# Designing a nanobody against a nucleotidyltransferase domain

A phenylalanine on one helix of the target, a nucleotidyltransferase domain-containing protein, offers its ring to the starting nanobody. Nearby loops present a tyrosine and acidic side chains. All structures and binding effects here come from computation, not measurement.

Target sequence: MSIKESYGRNRAIRRFVKKAKELLSDELIDILIYGSVVRGEAKPESDIDVIVIVNREEFESQMKLASLAFDVLMDTGEYISVQAVKLEDFNRDTIFMRNVREEAIHVV

Starting nanobody: QVQLVESGGGLVQAGGSLRLSCAASGSTSNIKSMGWYRQAPGKQRELVAAIIKDGYIEYADSVKGRFTLSRDNAKNTVYLQMNSLKPEDTAVYYCNVYRGRQYWGQGTQVTVSS

Residues are numbered sequentially along each chain, not by an antibody scheme. Every change is made in the nanobody and compared with the working design, the best one so far.

## 1. Tyr56Phe

Does Tyr56Phe outperform the starting nanobody? No, it is predicted to bind less well. Tyr56, in CDR2, lies against the target's Ala66, Ser67 and Phe70 and hydrogen-bonds to Ser67. Phenylalanine lacks the hydroxyl for that bond, but this design yields no reliable pose, so the cause is uncertain.

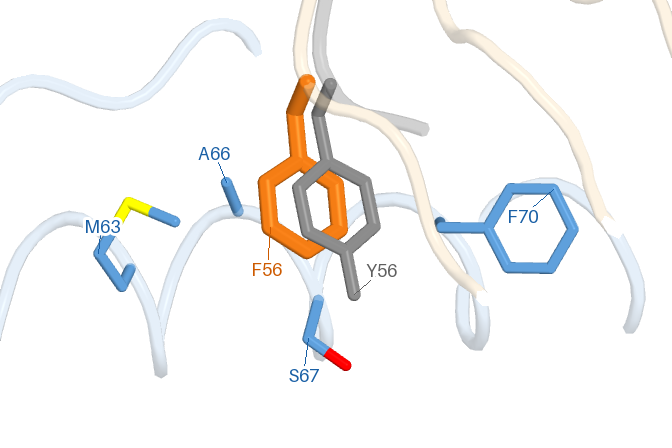
Tyr56Phe beside the target's Ala66, Ser67 and Phe70, with the old side chain gray, the new one orange and target residues blue. Throughout, dashed lines are the polar contacts of just the one model drawn; some don't hold up in repeat predictions, and the text doesn't count them.

## 2. Tyr56Val

Would you keep Tyr56Val or drop it? Drop it; predicted binding suffers badly. Valine has neither tyrosine's ring nor its hydroxyl, and may be too short to cover the same stretch of target helix. With no dependable pose, that remains an inference.

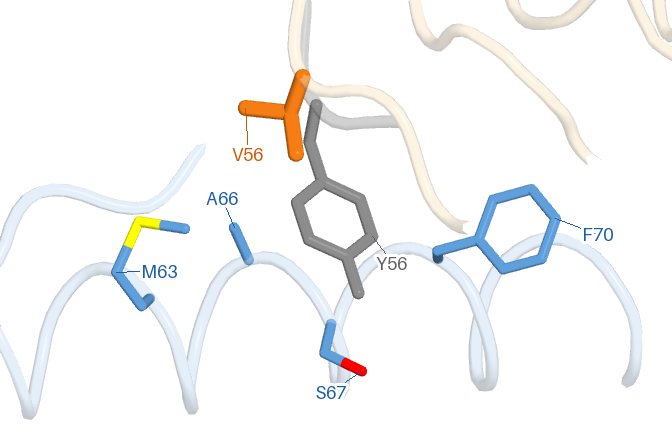
Tyr56Val with the target's Ala66, Ser67 and Phe70.

## 3. Gly100Leu

Would Gly100Leu bind less well than the working design? No, it is predicted to bind better, and it is carried forward. Gly100, in CDR3, makes no lasting contact, whereas leucine rests on the target's Pro44 and Glu45, probably burying their nonpolar carbons. New hydrogen bonds also join the binder's Asn30 to the target's Asp47, and the binder's Lys32 to the backbone of target Gly77.

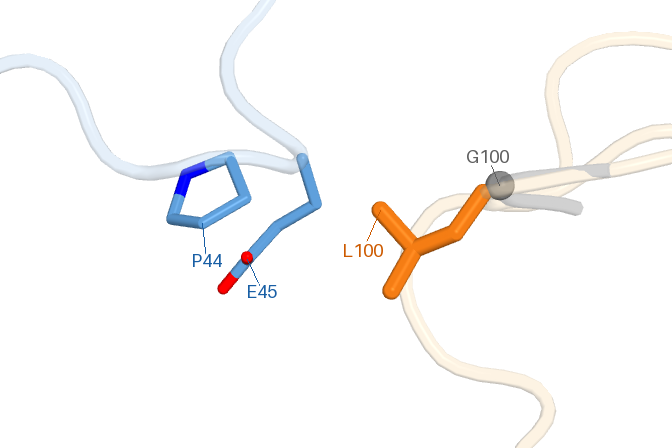
Gly100Leu with the target's Pro44 and Glu45.

## 4. Glu58Arg

Is it correct to say that Glu58Arg outperforms the working design? Yes, by a wide predicted margin, and it joins Leu100 in the working design. Glu58, in CDR2, only leans on the target's Phe70. Arginine keeps that contact, hydrogen-bonds to the side chain and backbone of target Ser67, and forms a salt bridge with target Asp71. Removing a negative charge near that aspartate may itself help.

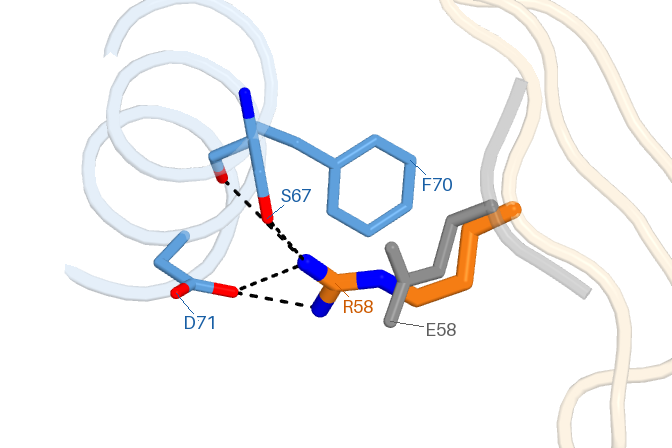
Glu58Arg with the target's Ser67, Phe70 and Asp71.

## 5. Tyr56Thr

Should Tyr56Thr be kept or dropped? Dropped; modelled binding weakens. Threonine still touches the target's Phe70 but loses Ala66 and Ser67, its hydroxyl apparently too near the backbone to replace tyrosine's. A new contact between the binder's Ile52 and the target's Leu73 does not make up the difference.

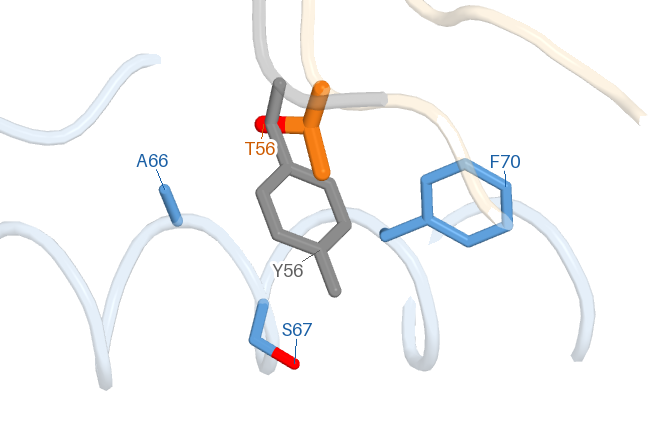
Tyr56Thr with the target's Ala66, Ser67 and Phe70.

## 6. Arg58Leu

Would Arg58Leu weaken binding? No, it is expected to bind about as well, and arginine stays. Leucine gives up the salt bridge and hydrogen bonds but packs against the target's Ser67 and Phe70. The binder's Ser33 and Ile52 gain contacts with the target helix, while its Tyr56 lets go of Ser67. Nonpolar packing may be compensating, which suggests the salt bridge is dispensable.

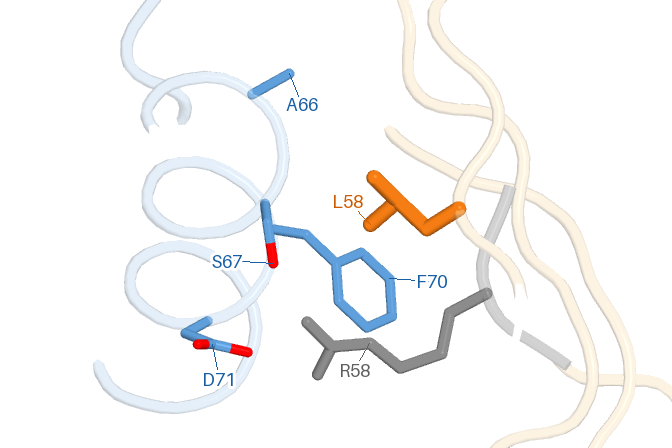
Arg58Leu with the target's Ser67, Phe70 and Asp71.

## 7. Ile52Arg

Does Ile52Arg outperform the working design? No, it is predicted to underperform. Ile52, in CDR2, touches the target's Phe70 and Tyr79. Arginine retains both, reaches target Ala69, and hydrogen-bonds to Tyr79 and the backbone of target Ile80, while the binder's Asn30 loses its bond to target Asp47. Burying a long, charged side chain among aromatic rings may cost more than the added contacts return.

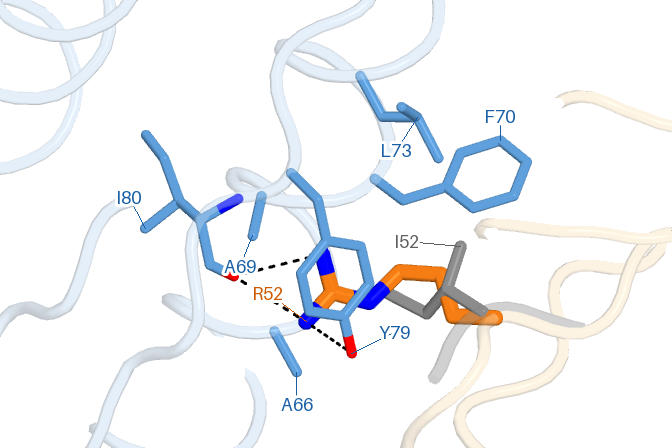
Ile52Arg with the target's Ala69, Phe70, Tyr79 and Ile80.

## 8. Arg58Lys

Would you keep Arg58Lys? No; computed binding declines. Lysine preserves the contact with the target's Phe70 and the salt bridge to Asp71, so positive charge alone seems insufficient. Unlike arginine and leucine, it misses target Ser67. Farther away, the binder's Leu100 slips off target Pro44, and its Asn30 loses the bond to target Asp47.

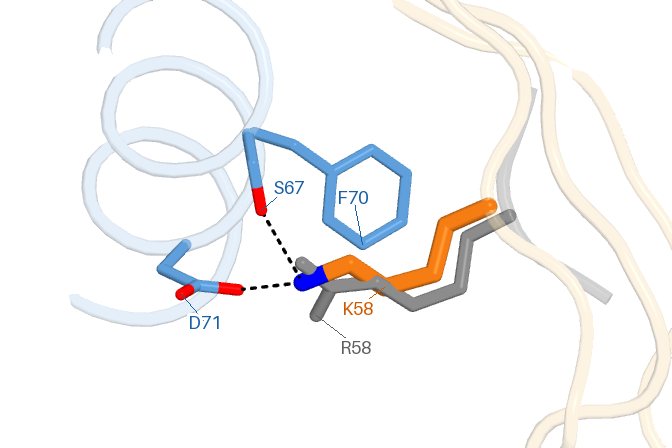
Arg58Lys with the target's Ser67, Phe70 and Asp71.

## 9. Tyr56Val

With Arg58 and Leu100 in place, would Tyr56Val bind less well than the working design? Yes, much less well, the prediction says. Valine reaches only the target's Ala66, giving up Ser67 and Phe70. The binder's Asp54 also trades its backbone hydrogen bond to target Tyr79 for one from its side chain. A small branched residue seems a poor substitute for the broad ring.

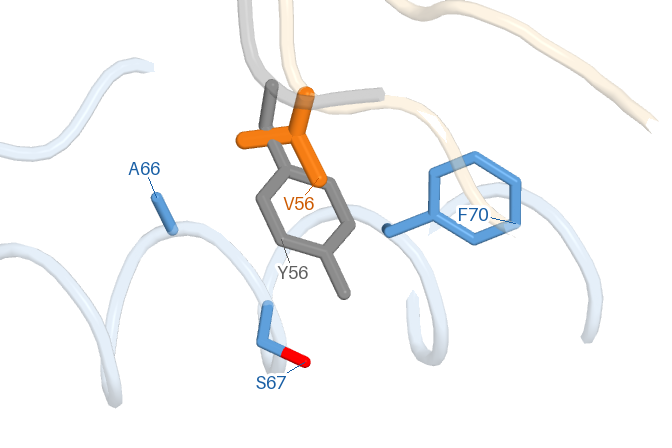
Tyr56Val with the target's Ala66, Ser67 and Phe70.

## 10. Asn30His

Is it correct to say that Asn30His improves on the working design? No, predicted performance is on par, and asparagine stays. Asn30, in CDR1, hydrogen-bonds to the target's Asp47 and the backbone of its Glu45. Histidine simply lies against Glu45, so those bonds appear to be replaceable.

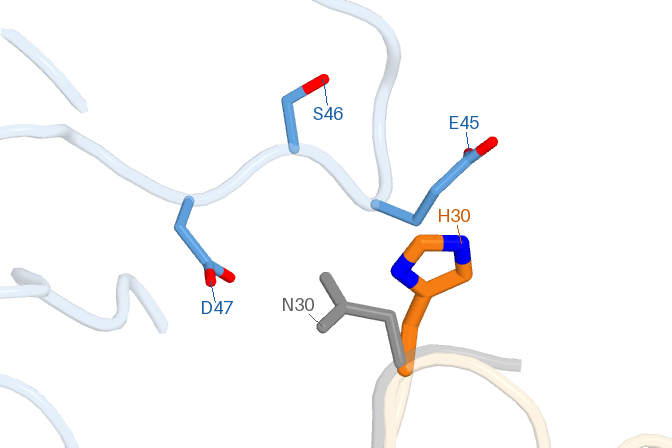
Asn30His with the target's Glu45, Ser46 and Asp47.

## 11. Ile52Thr

Would you keep Ile52Thr or drop it? Either would do; predicted binding hardly shifts, and isoleucine stays. Threonine holds the contacts with the target's Phe70 and Tyr79 and adds a hydrogen bond to the tyrosine. The binder's Asp54 loses its backbone bond to Tyr79 but engages that residue and target Ser81 through its side chain. Compact, uncharged residues seem to suit position 52.

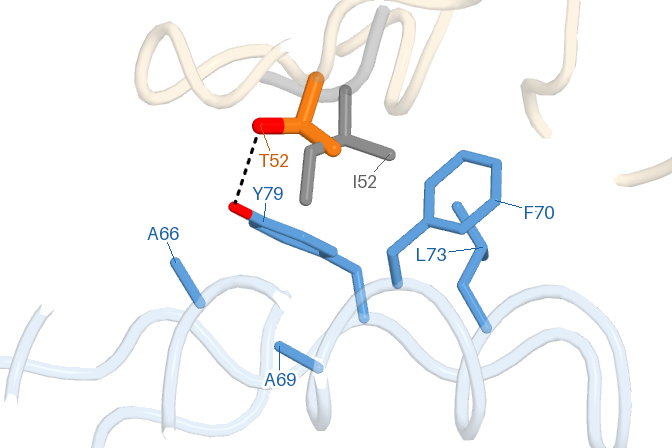
Ile52Thr with the target's Phe70, Leu73 and Tyr79.

## 12. Tyr56Arg

Would Tyr56Arg bind less well than the working design? Yes, the predicted loss is large. Arginine touches the target's Ala66 and Phe70 and hydrogen-bonds to the Ala66 backbone, but abandons Ser67. Other contacts rearrange: the binder's Ala50 leaves Phe70, and its Asn30 and Lys32 lose bonds to the target's loops. Length evidently cannot replace a ring, and a second positive charge near the binder's Arg58 may add strain.

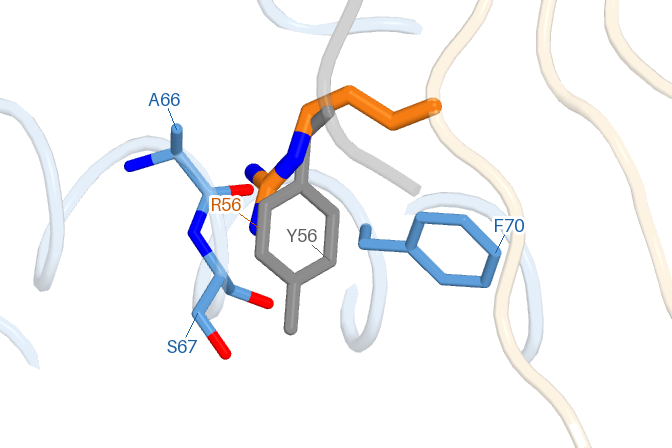
Tyr56Arg with the target's Ala66, Ser67 and Phe70.

## 13. Tyr56Phe

Does Tyr56Phe outperform the working design that now carries Arg58 and Leu100? No, the two are predicted to be on par, and tyrosine stays. Phenylalanine covers the target's Ala66, Ser67 and Phe70, losing only the hydrogen bond to Ser67. Here the ring seems to matter more than the hydroxyl. The same change hurt the starting nanobody, perhaps because no Arg58 was there to bond with Ser67.

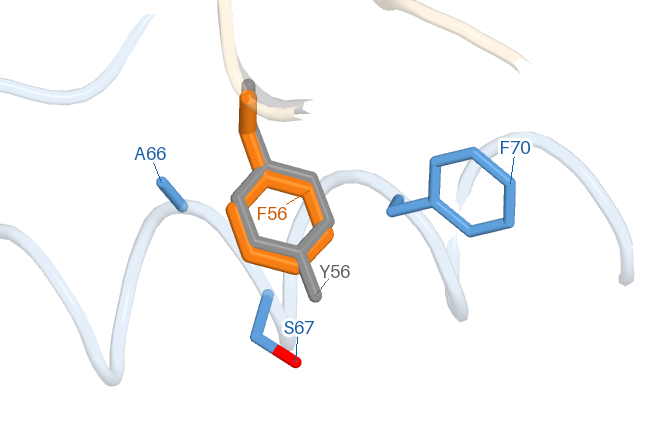
Tyr56Phe with the target's Ala66, Ser67 and Phe70.

## 14. Asp54Tyr

Should Asp54Tyr be kept or dropped? It makes little difference to modelled binding, and aspartate stays. This CDR2 position hydrogen-bonds to the target's Tyr79 through its backbone, a link that survives the change. The new ring also meets the target's Gln62, Met63 and Ala66, and the contacts do not explain why this brings no gain.

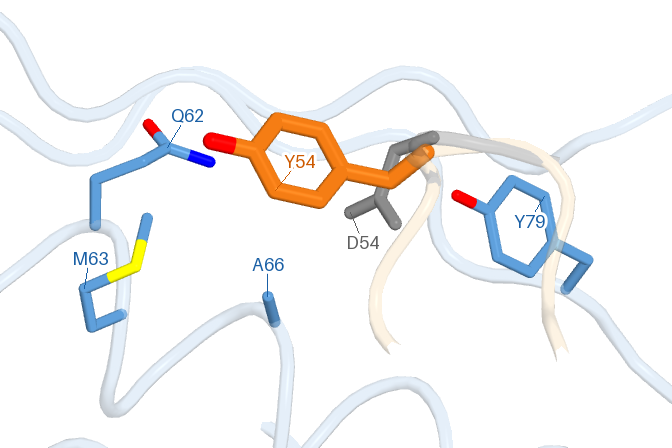
Asp54Tyr with the target's Gln62, Met63, Ala66 and Tyr79.

## 15. Lys53His

Would Lys53His bind less well than the working design? Yes, it is expected to bind far less well. Lys53, in CDR2, lies along the target's Tyr79 and forms a salt bridge with its Asp47. Histidine still touches Tyr79 but offers Asp47 only a hydrogen bond. Since histidine is mostly uncharged at neutral pH, the lost charge pairing is the likely cause.

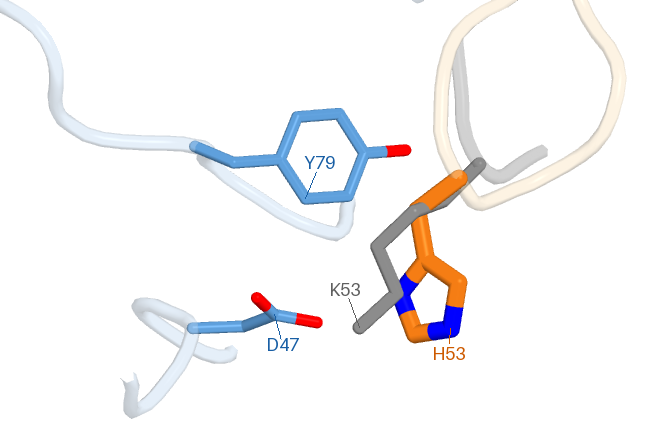
Lys53His with the target's Asp47 and Tyr79.

## 16. Arg58Trp

Is it correct to say that Arg58Trp outperforms the working design? No, it is predicted to underperform. Tryptophan keeps only the contact with the target's Phe70, losing Ser67 and Asp71, although the binder's Tyr98 gains a bond to the backbone of target Gly77. Like lysine and the original glutamate, it misses Ser67, which suggests that reaching this serine matters.

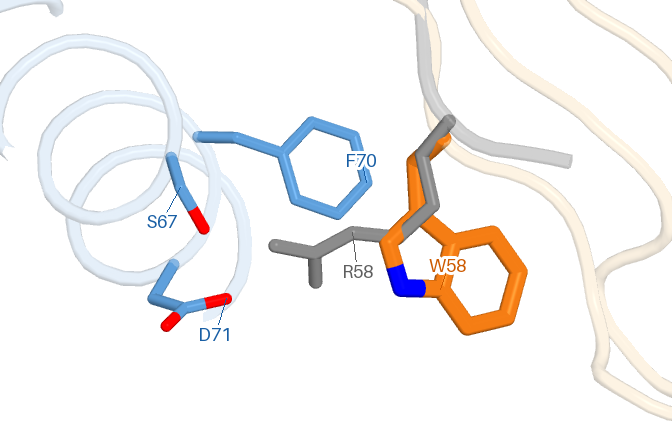
Arg58Trp with the target's Ser67, Phe70 and Asp71.

## What does this target want from a binder?

The best design is Glu58Arg/Gly100Leu, with a confidently modelled interface and much better predicted binding than the starting nanobody.

Final sequence: QVQLVESGGGLVQAGGSLRLSCAASGSTSNIKSMGWYRQAPGKQRELVAAIIKDGYIRYADSVKGRFTLSRDNAKNTVYLQMNSLKPEDTAVYYCNVYRLRQYWGQGTQVTVSS

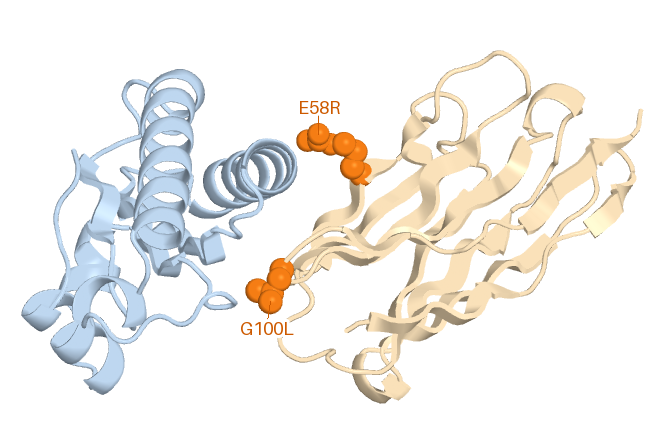
The whole final complex, with the target pale blue, the binder pale orange and the changed side chains, Arg58 and Leu100, as orange spheres.

CDR2 carries most of the interface, and the binder's Leu47, Ala50, Ile52, Tyr56 and Arg58 gather around the target's Phe70. Along that helix, the predictions favor an aromatic ring at binder position 56, with tyrosine the safer choice. At 58 they favor a side chain that meets both Ser67 and Phe70, as arginine and leucine do, and at 52 a compact, uncharged one such as isoleucine or threonine.

Against the target's loops, they favor lysine at binder position 53 to pair with Asp47, and leucine over glycine at 100 to cover Pro44 and Glu45. Positions 30 and 54 each tolerate the one replacement tried.

The predictions argue against valine, threonine or arginine at 56, glutamate, lysine or tryptophan at 58, arginine at 52 and histidine at 53.